# Editing an antibody Fv against a Corallococcus DUF4177 domain-containing protein

Target, the DUF4177 domain-containing protein: MYEYHVDAFVPPAPGCNATDPGWNPKRCGDFAKFLNNYAAQGWKLHSSEYRAVTATKGCGTATGSWLVCVFERTKQE

Starting Fv, with VH and VL each numbered sequentially: VH: QVQLTESGPGLVAPSQSLSITCTVSGFSLTDYHVHWVRQPPGKGLEWLVVIQPDGDTFYNSALKSRLSISKDNSKSQVFLKMNSLQTDDTAMYYCARLYSRDYWGQGTTLTVSS VL: DIELTQSPATLSVTPGDSVSLSCRASQSVSNYLHWYQQKSHESPRLLIKYASELASGIPSRFSGSGSGTDFTLSINSVETEDFGMYFCQQSFSRAPTFGGGTKLEIK

Predicted complex (target, then binder):
């Protein structure tokens, strides 16, 4: 039997005049830290879903990336 | 009928080691996590360690250097060892199954005194 | 390890009063938060599991709410048998820590 937990990895949105750098080595490293924090508590990444997020800012529209992550573990019974 | 029963030495001198045994019945140690929890007199509950069905273990980080847990599945026994005892290790020691349905032993008292 | 802070440390009430006990986690534990009752000279007993689900045989005057970091145990119309210690415990992390407890005592 399994238990699940959902959290989103939300990297910084780019500034108003900047392009989203995408999945560069820094973002991949930040994502690995996010995953490893959960792994240290016994949660294994089961699946993730990309979600592009568009935000309105004072200078216009900016886009960023979310990963909605589902974590899984065996019930601790 | 699920039962857990702790047995231990009762009184131990400082700097020595604690060894206590949890004997279980009504379930298999290959199916359930078993936890150790202690409670100093008049104080709250402190989780110590868990041993999982597959034998994997996880320890309270503050006590990890002094704790050891093992089990014998065929004898239905879980063993807790704690080294370098101090007077503040005086407590009631419980073994338990937790979460969906809890089962606790009656506890065994350890007194650390010279 | 995840710290659980319970408040108040002591709560003095008259039977028939309704009360709420607080548990705060140092980081999110989602709904993996459980409540135990411990009467004098007894082992603890599970009351509420997964923040809000009553354990088997527990009277409906007990209820739990909350998620993430802030959790509440409520007792609607306290009965004399309810006096004792109450502990929260999280099972989100591998180290399932307990709170320091709240003593519910007769006023």
């Amino acid at each position: 039997m399994y238990e699940y937990h959902v959290d989103a990895f939300v990297p910084p949105a780019p500034g108003c005049n900047a392009t989203d750098p995408g999945w560069n080595p820094k973002r991949c490293g930040d994502f690995a830290k996010f995953l490893n924090n959960y792994a240290a508590q016994g949660w294994k990444l089961h699946s993730s879903e990309y979600r592009a997020v568009t935000a309105t800012k004072g200078c216009g529209t900016a886009t960023g990336s979310w990963l909605v992550c589902v974590f899984e573990r065996t019930k601790q019974e | 009928q699920v039962q857990l029963t702790e047995s231990g030495p009762g009184l131990v001198a400082p700097s020595q080691s604690l060894s206590i045994t949890c004997t279980v019945s009504g379930f298999s140690l290959t199916d359930y996590h078993v936890h150790w929890v202690r409670q100093p007199p008049g104080k709250g509950l402190e989780w110590l360690v868990v041993i999982q069905p597959d034998g994997d273990t996880f320890y309270n980080s503050a006590l990890k250097s002094r704790l050891s847990i093992s089990k014998d599945n065929s004898k239905s026994q879980v063993f807790l060892k704690m080294n370098s005892l101090q007077t503040d290790d005086t407590a009631m020691y419980y073994c338990a199954r937790l979460y969906s349905r809890d089962y606790w032993g009656q506890g065994t008292t350890l007194t650390v005194s010279s | 390890d995840i710290e659980l802070t319970q408040s108040p440390a002591t709560l003095s009430v008259t039977p028939g009063d309704s009360v709420s006990l607080s548990c705060r986690a140092s980081q999110s534990v989602s709904n993996y938060l459980h409540w135990y009752q411990q009467k004098s000279h007894e082992s603890p007993r599970l009351l509420i599991k997964y923040a809000s689900e009553l354990a088997s045989g527990i009277p409906s005057r007990f209820s739990g709410s909350g998620s993430g970091t802030d959790f509440t145990l409520s007792i609607n119309s306290v009965e004399t048998e309810d006096f004792g210690m109450y502990f929260c415990q999280q099972s989100f992390s591998r180290a399932p820590t307990f709170g320091g407890g709240t003593k519910l005592e007769i006023k």

Every structure and every effect on binding described here is a computational prediction, not a measurement.

## Candidate 1: VH Y99G

The starting design is the first reference. In its CDR-H3, VH Tyr99 packs against target Gln76, and Y99G removes that side chain. Predicted affinity for the target is maintained, and the reference stays.

Gly99 only grazes target Glu77. Meanwhile, VL Tyr32 trades its contacts with target Glu3 and Tyr4 for target His5, which VL Phe92 stops touching. The Tyr99 ring seems dispensable, although this rearrangement may mask a cost.

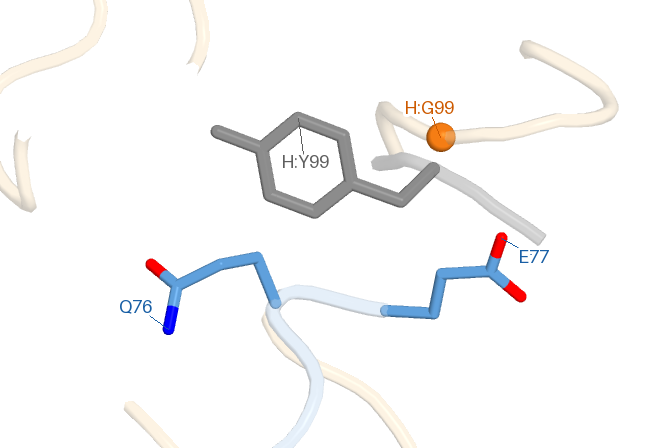
VH Y99G beside target Gln76 and Glu77, with the old side chain in gray, the new one in orange and target residues in blue. The close-ups each come from a single predicted structure, whose polar contacts are dashed; some don't hold up in repeat predictions, and the text doesn't count them.

## Candidate 2: VH Y99W

Y99W puts a larger ring where VH Tyr99 meets target Gln76. Taken on its own, the edit appears binding-neutral in the prediction, so it is not kept.

Trp99 packs against the same glutamine and gains no partner. There is apparently room for bulk here, but little reward for it.

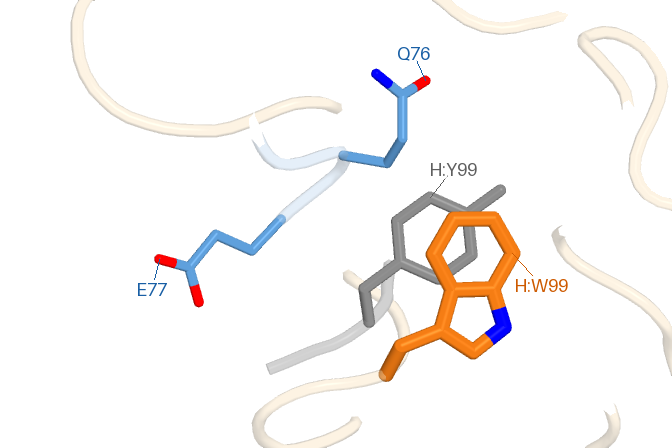
VH Y99W with target Gln76 and Glu77.

## Candidate 3: VH S100T, VL Y32R and VL F92Y

VH Ser100, in CDR-H3, touches and hydrogen-bonds to target Glu77. VL Tyr32, in CDR-L1, packs against target Glu3 and Trp43 and bonds to the backbone of Tyr4. VL Phe92, in CDR-L3, lies against target His5, Tyr38, Gln41 and Trp43, while its backbone bonds to Trp43 and Arg73. Replacing them with threonine, arginine and tyrosine sharply reduces predicted affinity, and the reference stands.

No reliable bound structure emerges, so there are no new contacts to inspect. Adding a charge and a hydroxyl beside target Trp43 could disturb aromatic packing, but no single edit can be blamed.

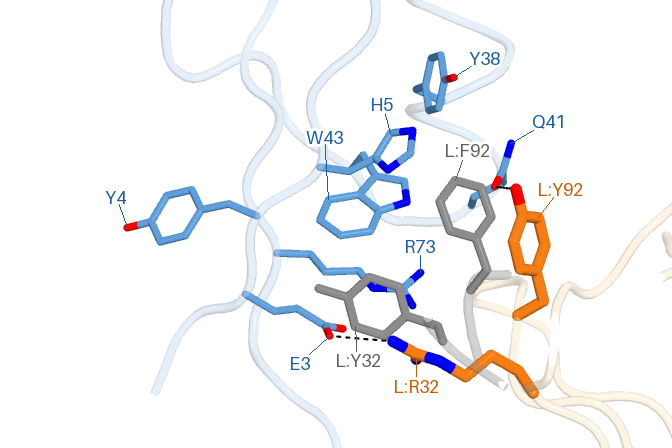
VL F92Y and Y32R with target residues including Glu3, His5, Tyr38 and Trp43.

## Candidate 4: VL S93T

VL Ser93, in CDR-L3, rests against Gln41 at the end of a target helix. The S93T change does not appreciably alter predicted affinity and is set aside.

Thr93 keeps the hydroxyl and the same contact. Its extra methyl group probably finds little to bury.

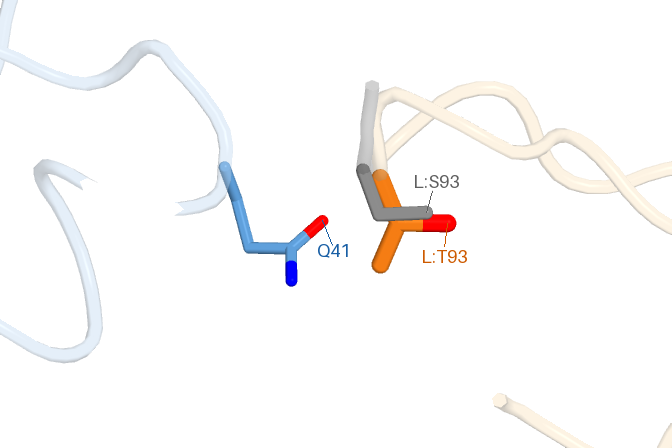
VL S93T with target Gln41.

## Candidate 5: VH Y99S, VL S91D and VL R94I

Besides shrinking VH Tyr99 next to target Gln76, this candidate alters two CDR-L3 residues. VL Ser91 bonds through its backbone to target Arg73. VL Arg94 packs against target Gln41 and Gly42 and shares a backbone hydrogen bond with Gln41. The combination is predicted to strongly disfavor complex formation and is dropped.

The Fv can no longer be placed on the target with confidence. Since position 99 tolerates even glycine, suspicion falls on the VL edits. A new charge or a beta-branched side chain might unsettle a loop that binds through its backbone.

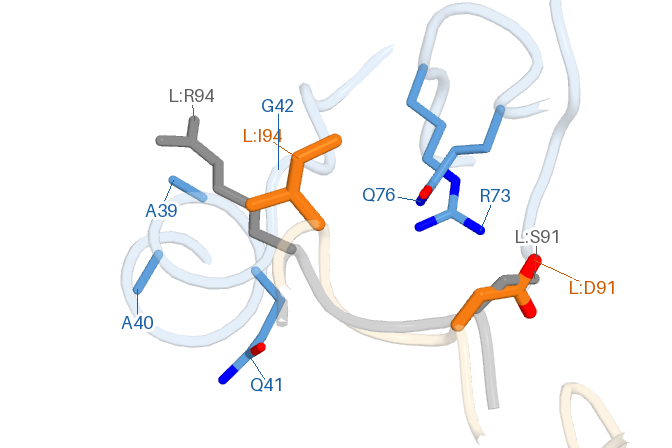
VL R94I and S91D with target residues including Gln41, Gly42 and Arg73.

## Candidate 6: VH Y32K, VH F58W and VL R94Y

VH Tyr32, in CDR-H1, only brushes target Glu77, and VH Phe58, in CDR-H2, has no consistent target contact. VL Arg94 sits against target Gln41 and Gly42. With lysine, tryptophan and tyrosine in their places, predicted affinity improves. All three edits enter the new reference.

VH Trp58 reaches target Ala40, Gln41 and Gly42, where small side chains plausibly let a broad ring lie close. VL Tyr94 keeps the backbone bond to Gln41, packs against Gly42, Arg73 and Gln76, and hydrogen-bonds to both the backbone and side chain of Thr74. VH Lys32 still hardly meets Glu77, while VL Tyr32 swaps its bond to target Tyr4 for one to Glu3. The new rings are the likeliest contributors, though neither is tested alone.

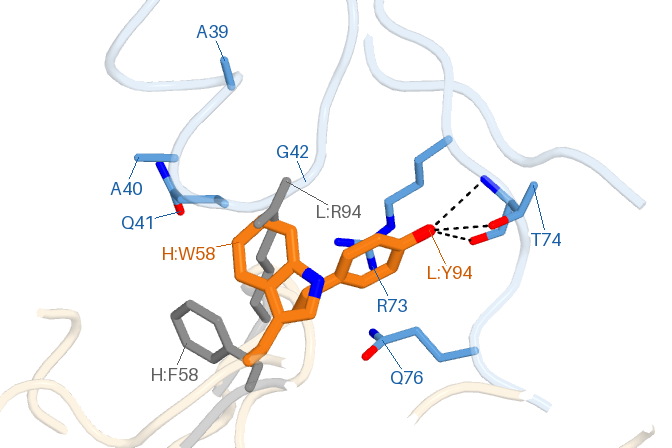
VL R94Y and VH F58W with target residues including Ala40, Gln41, Gly42, Arg73 and Thr74.

## Candidate 7: VH S100P, VL F92M and VL Y94F

These edits replace VH Ser100, which bonds to target Glu77; VL Phe92, which covers target His5, Tyr38, Gln41 and Trp43; and VL Tyr94, which bonds to target Thr74. Together they appear to disfavor binding heavily in the prediction, and none is retained.

Pro100 loses the Glu77 bond. Met92 keeps the backbone bonds but packs only against His5 and Tyr38. Phe94 packs as before but, lacking a hydroxyl, makes no bonds to Thr74. VL Tyr32 also lets go of target Glu3. These losses presumably outweigh new contacts from VH Lys32 to Glu77 and VH Tyr99 to Gln76.

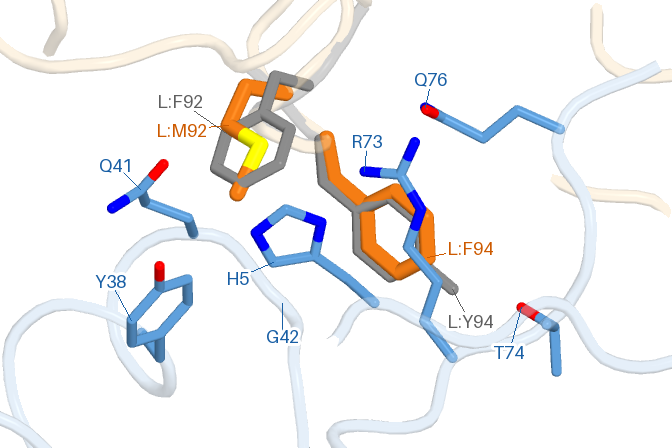
VL F92M and Y94F with target residues including His5, Tyr38, Arg73 and Thr74.

## Candidate 8: VL Y32G

VL Tyr32 now hydrogen-bonds to target Glu3 and packs against Glu3 and Trp43. The Y32G substitution reduces predicted affinity, so the tyrosine stays.

Gly32 makes no lasting contact, and added packing between VH Lys32 and target Glu77 does not compensate. This single edit suggests that the side chain matters: tyrosine offers a ring to the tryptophan and a hydroxyl to the glutamate.

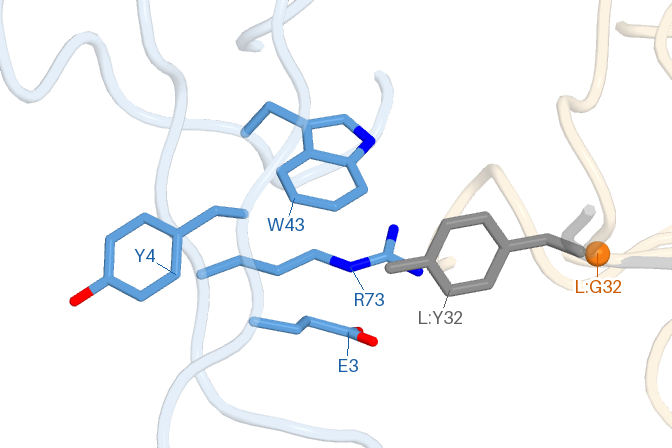
VL Y32G with target Glu3, Tyr4, Trp43 and Arg73.

## Candidate 9: VH H33F

VH His33, in CDR-H1, packs against target Gln76 and hydrogen-bonds to the backbone of Glu77, through its own backbone as well as its side chain. The H33F change increases the Fv's predicted affinity and joins the reference.

Phe33 gives up those bonds and packs against target Thr74 and Gln76. VH His35 gains a hydrogen bond to Gln76, VH Ser100 packs against Glu77, and VL Tyr94 loses touch with Gln76. Burying a nonpolar ring near the end of the target's strand may be worth more than bonding to its presumably mobile terminal residue.

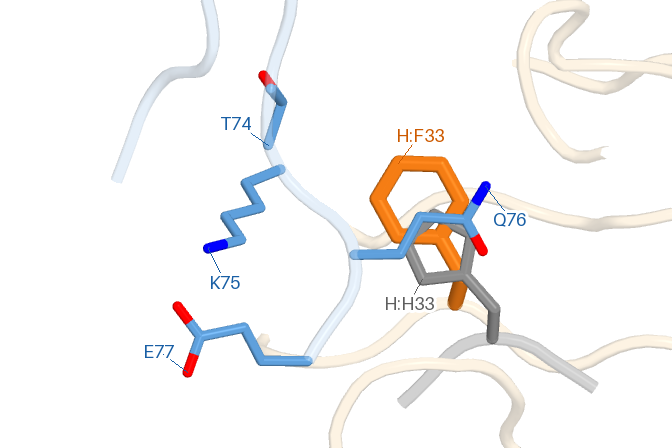
VH H33F with target Thr74, Lys75, Gln76 and Glu77.

## Candidate 10: VL P96S

VL Pro96 lies in CDR-L3 and makes no regular contact with the target. P96S is predicted to favor complex formation, and it is carried into the reference.

Ser96 has no steady partner on the target either, so contacts do not explain the gain. Freeing the backbone from proline's ring might help the loop settle.

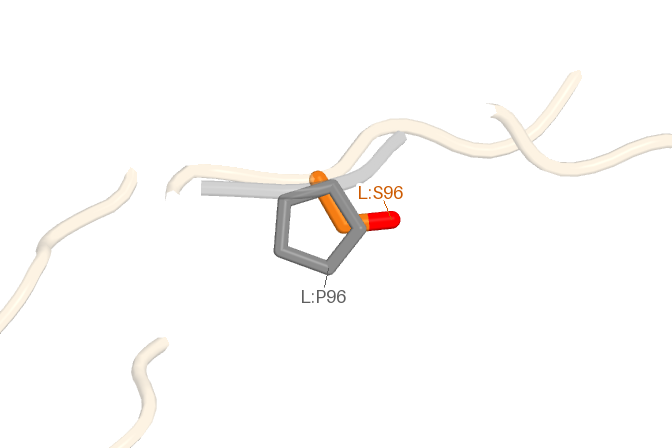
VL P96S, with no target residue near enough to be drawn.

## Candidate 11: VH F33W

F33W enlarges the VH ring that lies against target Thr74 and Gln76. Predicted affinity holds about level, and Phe33 remains.

Trp33 keeps Gln76 but exchanges Thr74 for packing and a backbone bond with Glu77, while VH Ser100 loses its Glu77 packing. Gains and losses seem to cancel.

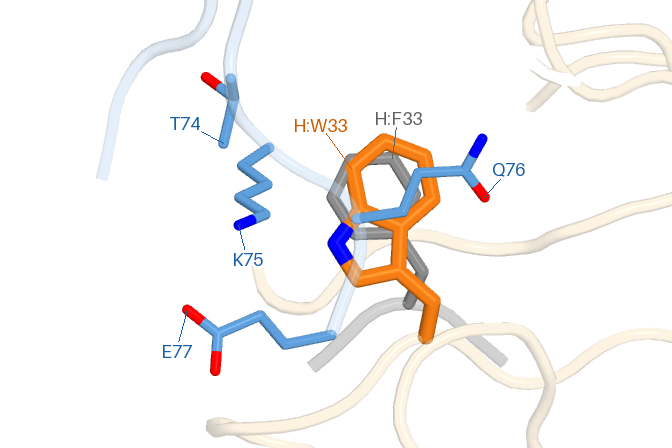
VH F33W with target Thr74, Lys75, Gln76 and Glu77.

## Candidate 12: VH Y99F

Y99F removes the hydroxyl from VH Tyr99, which still packs against target Gln76. By itself, the edit looks neutral for predicted binding, leaving the reference unchanged.

Phe99 makes the same contact. As with glycine and tryptophan, the result suggests little dependence on this side chain.

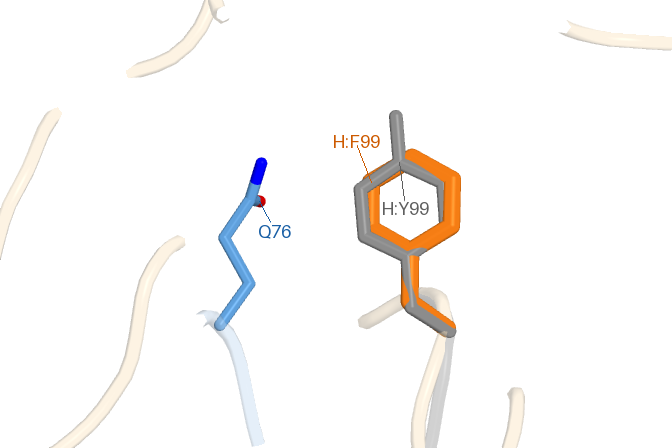
VH Y99F with target Gln76.

## Candidate 13: VH Y99W, VL F92Y and VL Y94Q

VH Tyr99 touches target Gln76, and VL Phe92 occupies the patch around target Tyr38 and Trp43. VL Tyr94 packs against target Gly42 and Arg73 and bonds to the backbones of Gln41 and Thr74. The three substitutions greatly reduce predicted affinity and are discarded.

The prediction yields no trustworthy complex. Y99W was neutral alone in an earlier reference, which points toward the VL edits. F92Y also appears in candidate 3, so its hydroxyl may fit poorly, but losing the ring at 94 could be just as responsible.

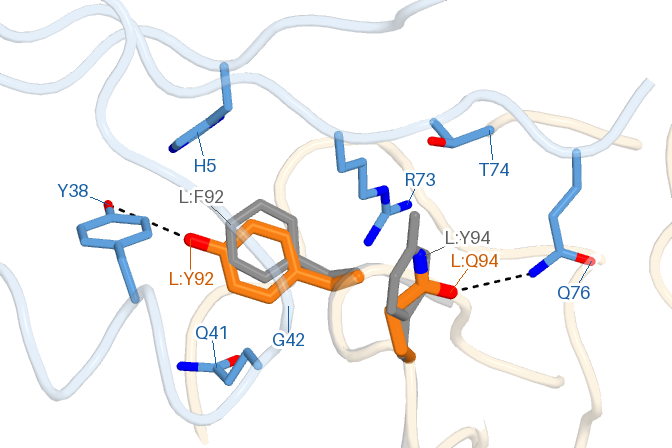
VL F92Y and Y94Q with target residues including His5, Tyr38, Gly42, Arg73 and Thr74.

## Candidate 14: VH Y99N, VL S91D and VL F92L

This candidate replaces VH Tyr99 beside target Gln76, VL Ser91 with its backbone bond to target Arg73, and VL Phe92 against target His5, Tyr38, Gln41 and Trp43. The changes decrease the Fv's predicted affinity, and the reference is kept.

Asn99 bonds to the Gln76 backbone and packs against Gln76 and Glu77. Asp91 preserves the backbone bond but forms no salt bridge with Arg73. Leu92 keeps its backbone bonds yet loses Tyr38 and Gln41, and VL Tyr32 loses target Glu3. Thinner VL packing is a plausible cause, though the edits are not separated.

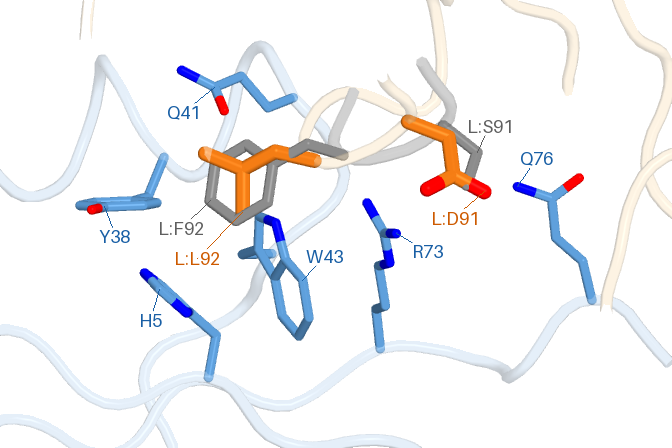
VL F92L and S91D with target residues including His5, Tyr38, Trp43 and Arg73.

## Candidate 15: VH S100K

VH Ser100 packs against target Glu77, and S100K brings a positive charge to that acidic residue. The edit is predicted to leave complex formation essentially unaffected and is not adopted.

Lys100 touches Glu77 without forming a salt bridge. Water may compete well for both charges at the end of the target chain.

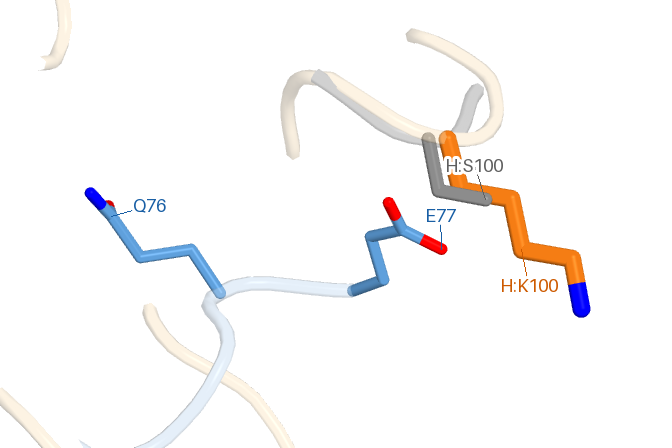
VH S100K with target Gln76 and Glu77.

## The final design and what this target wants

The best design overall is candidate 10: VH: QVQLTESGPGLVAPSQSLSITCTVSGFSLTDKFVHWVRQPPGKGLEWLVVIQPDGDTWYNSALKSRLSISKDNSKSQVFLKMNSLQTDDTAMYYCARLYSRDYWGQGTTLTVSS VL: DIELTQSPATLSVTPGDSVSLSCRASQSVSNYLHWYQQKSHESPRLLIKYASELASGIPSRFSGSGSGTDFTLSINSVETEDFGMYFCQQSFSYASTFGGGTKLEIK

It carries VH Y32K, H33F and F58W with VL R94Y and P96S. Its interface is modelled with confidence, and its predicted binding is far better than that of the starting Fv.

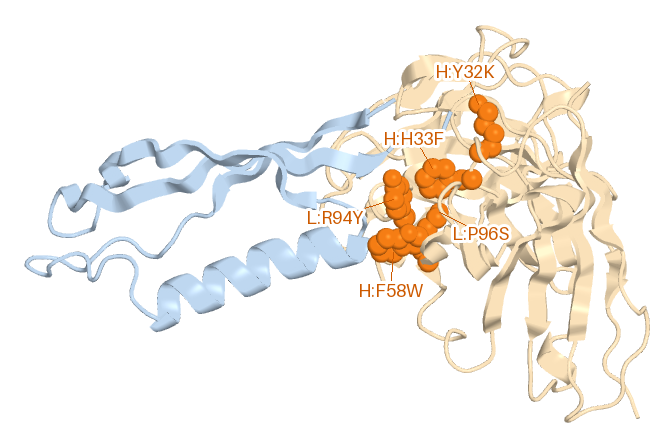
The final complex, with the target in pale blue, the binder in pale orange and side chains that differ from the start as orange spheres.

The predictions favor aromatic side chains around a CDR-L3 held by backbone hydrogen bonds from VL 91, 92 and 94 to target Gln41, Trp43, Arg73 and Thr74. Single edits support tyrosine at VL 32, against target Glu3 and Trp43, and phenylalanine at VH 33, against Thr74 and Gln76, where tryptophan does about as well. They also favor serine over proline at VL 96, for reasons that remain unclear.

Grouped edits give less certain support to phenylalanine at VL 92 in the His5, Tyr38 and Trp43 patch, tyrosine at VL 94 reaching Thr74, and tryptophan at VH 58 over Ala40 to Gly42. VH 99, VH 100 and VL 93 tolerate the single edits tried without a predicted gain.

The predictions argue against stripping the VL Tyr32 side chain. They also counsel caution over replacing VL Phe92 or Tyr94, or putting aspartate at VL 91: every candidate that does so fares worse, although always with other edits present.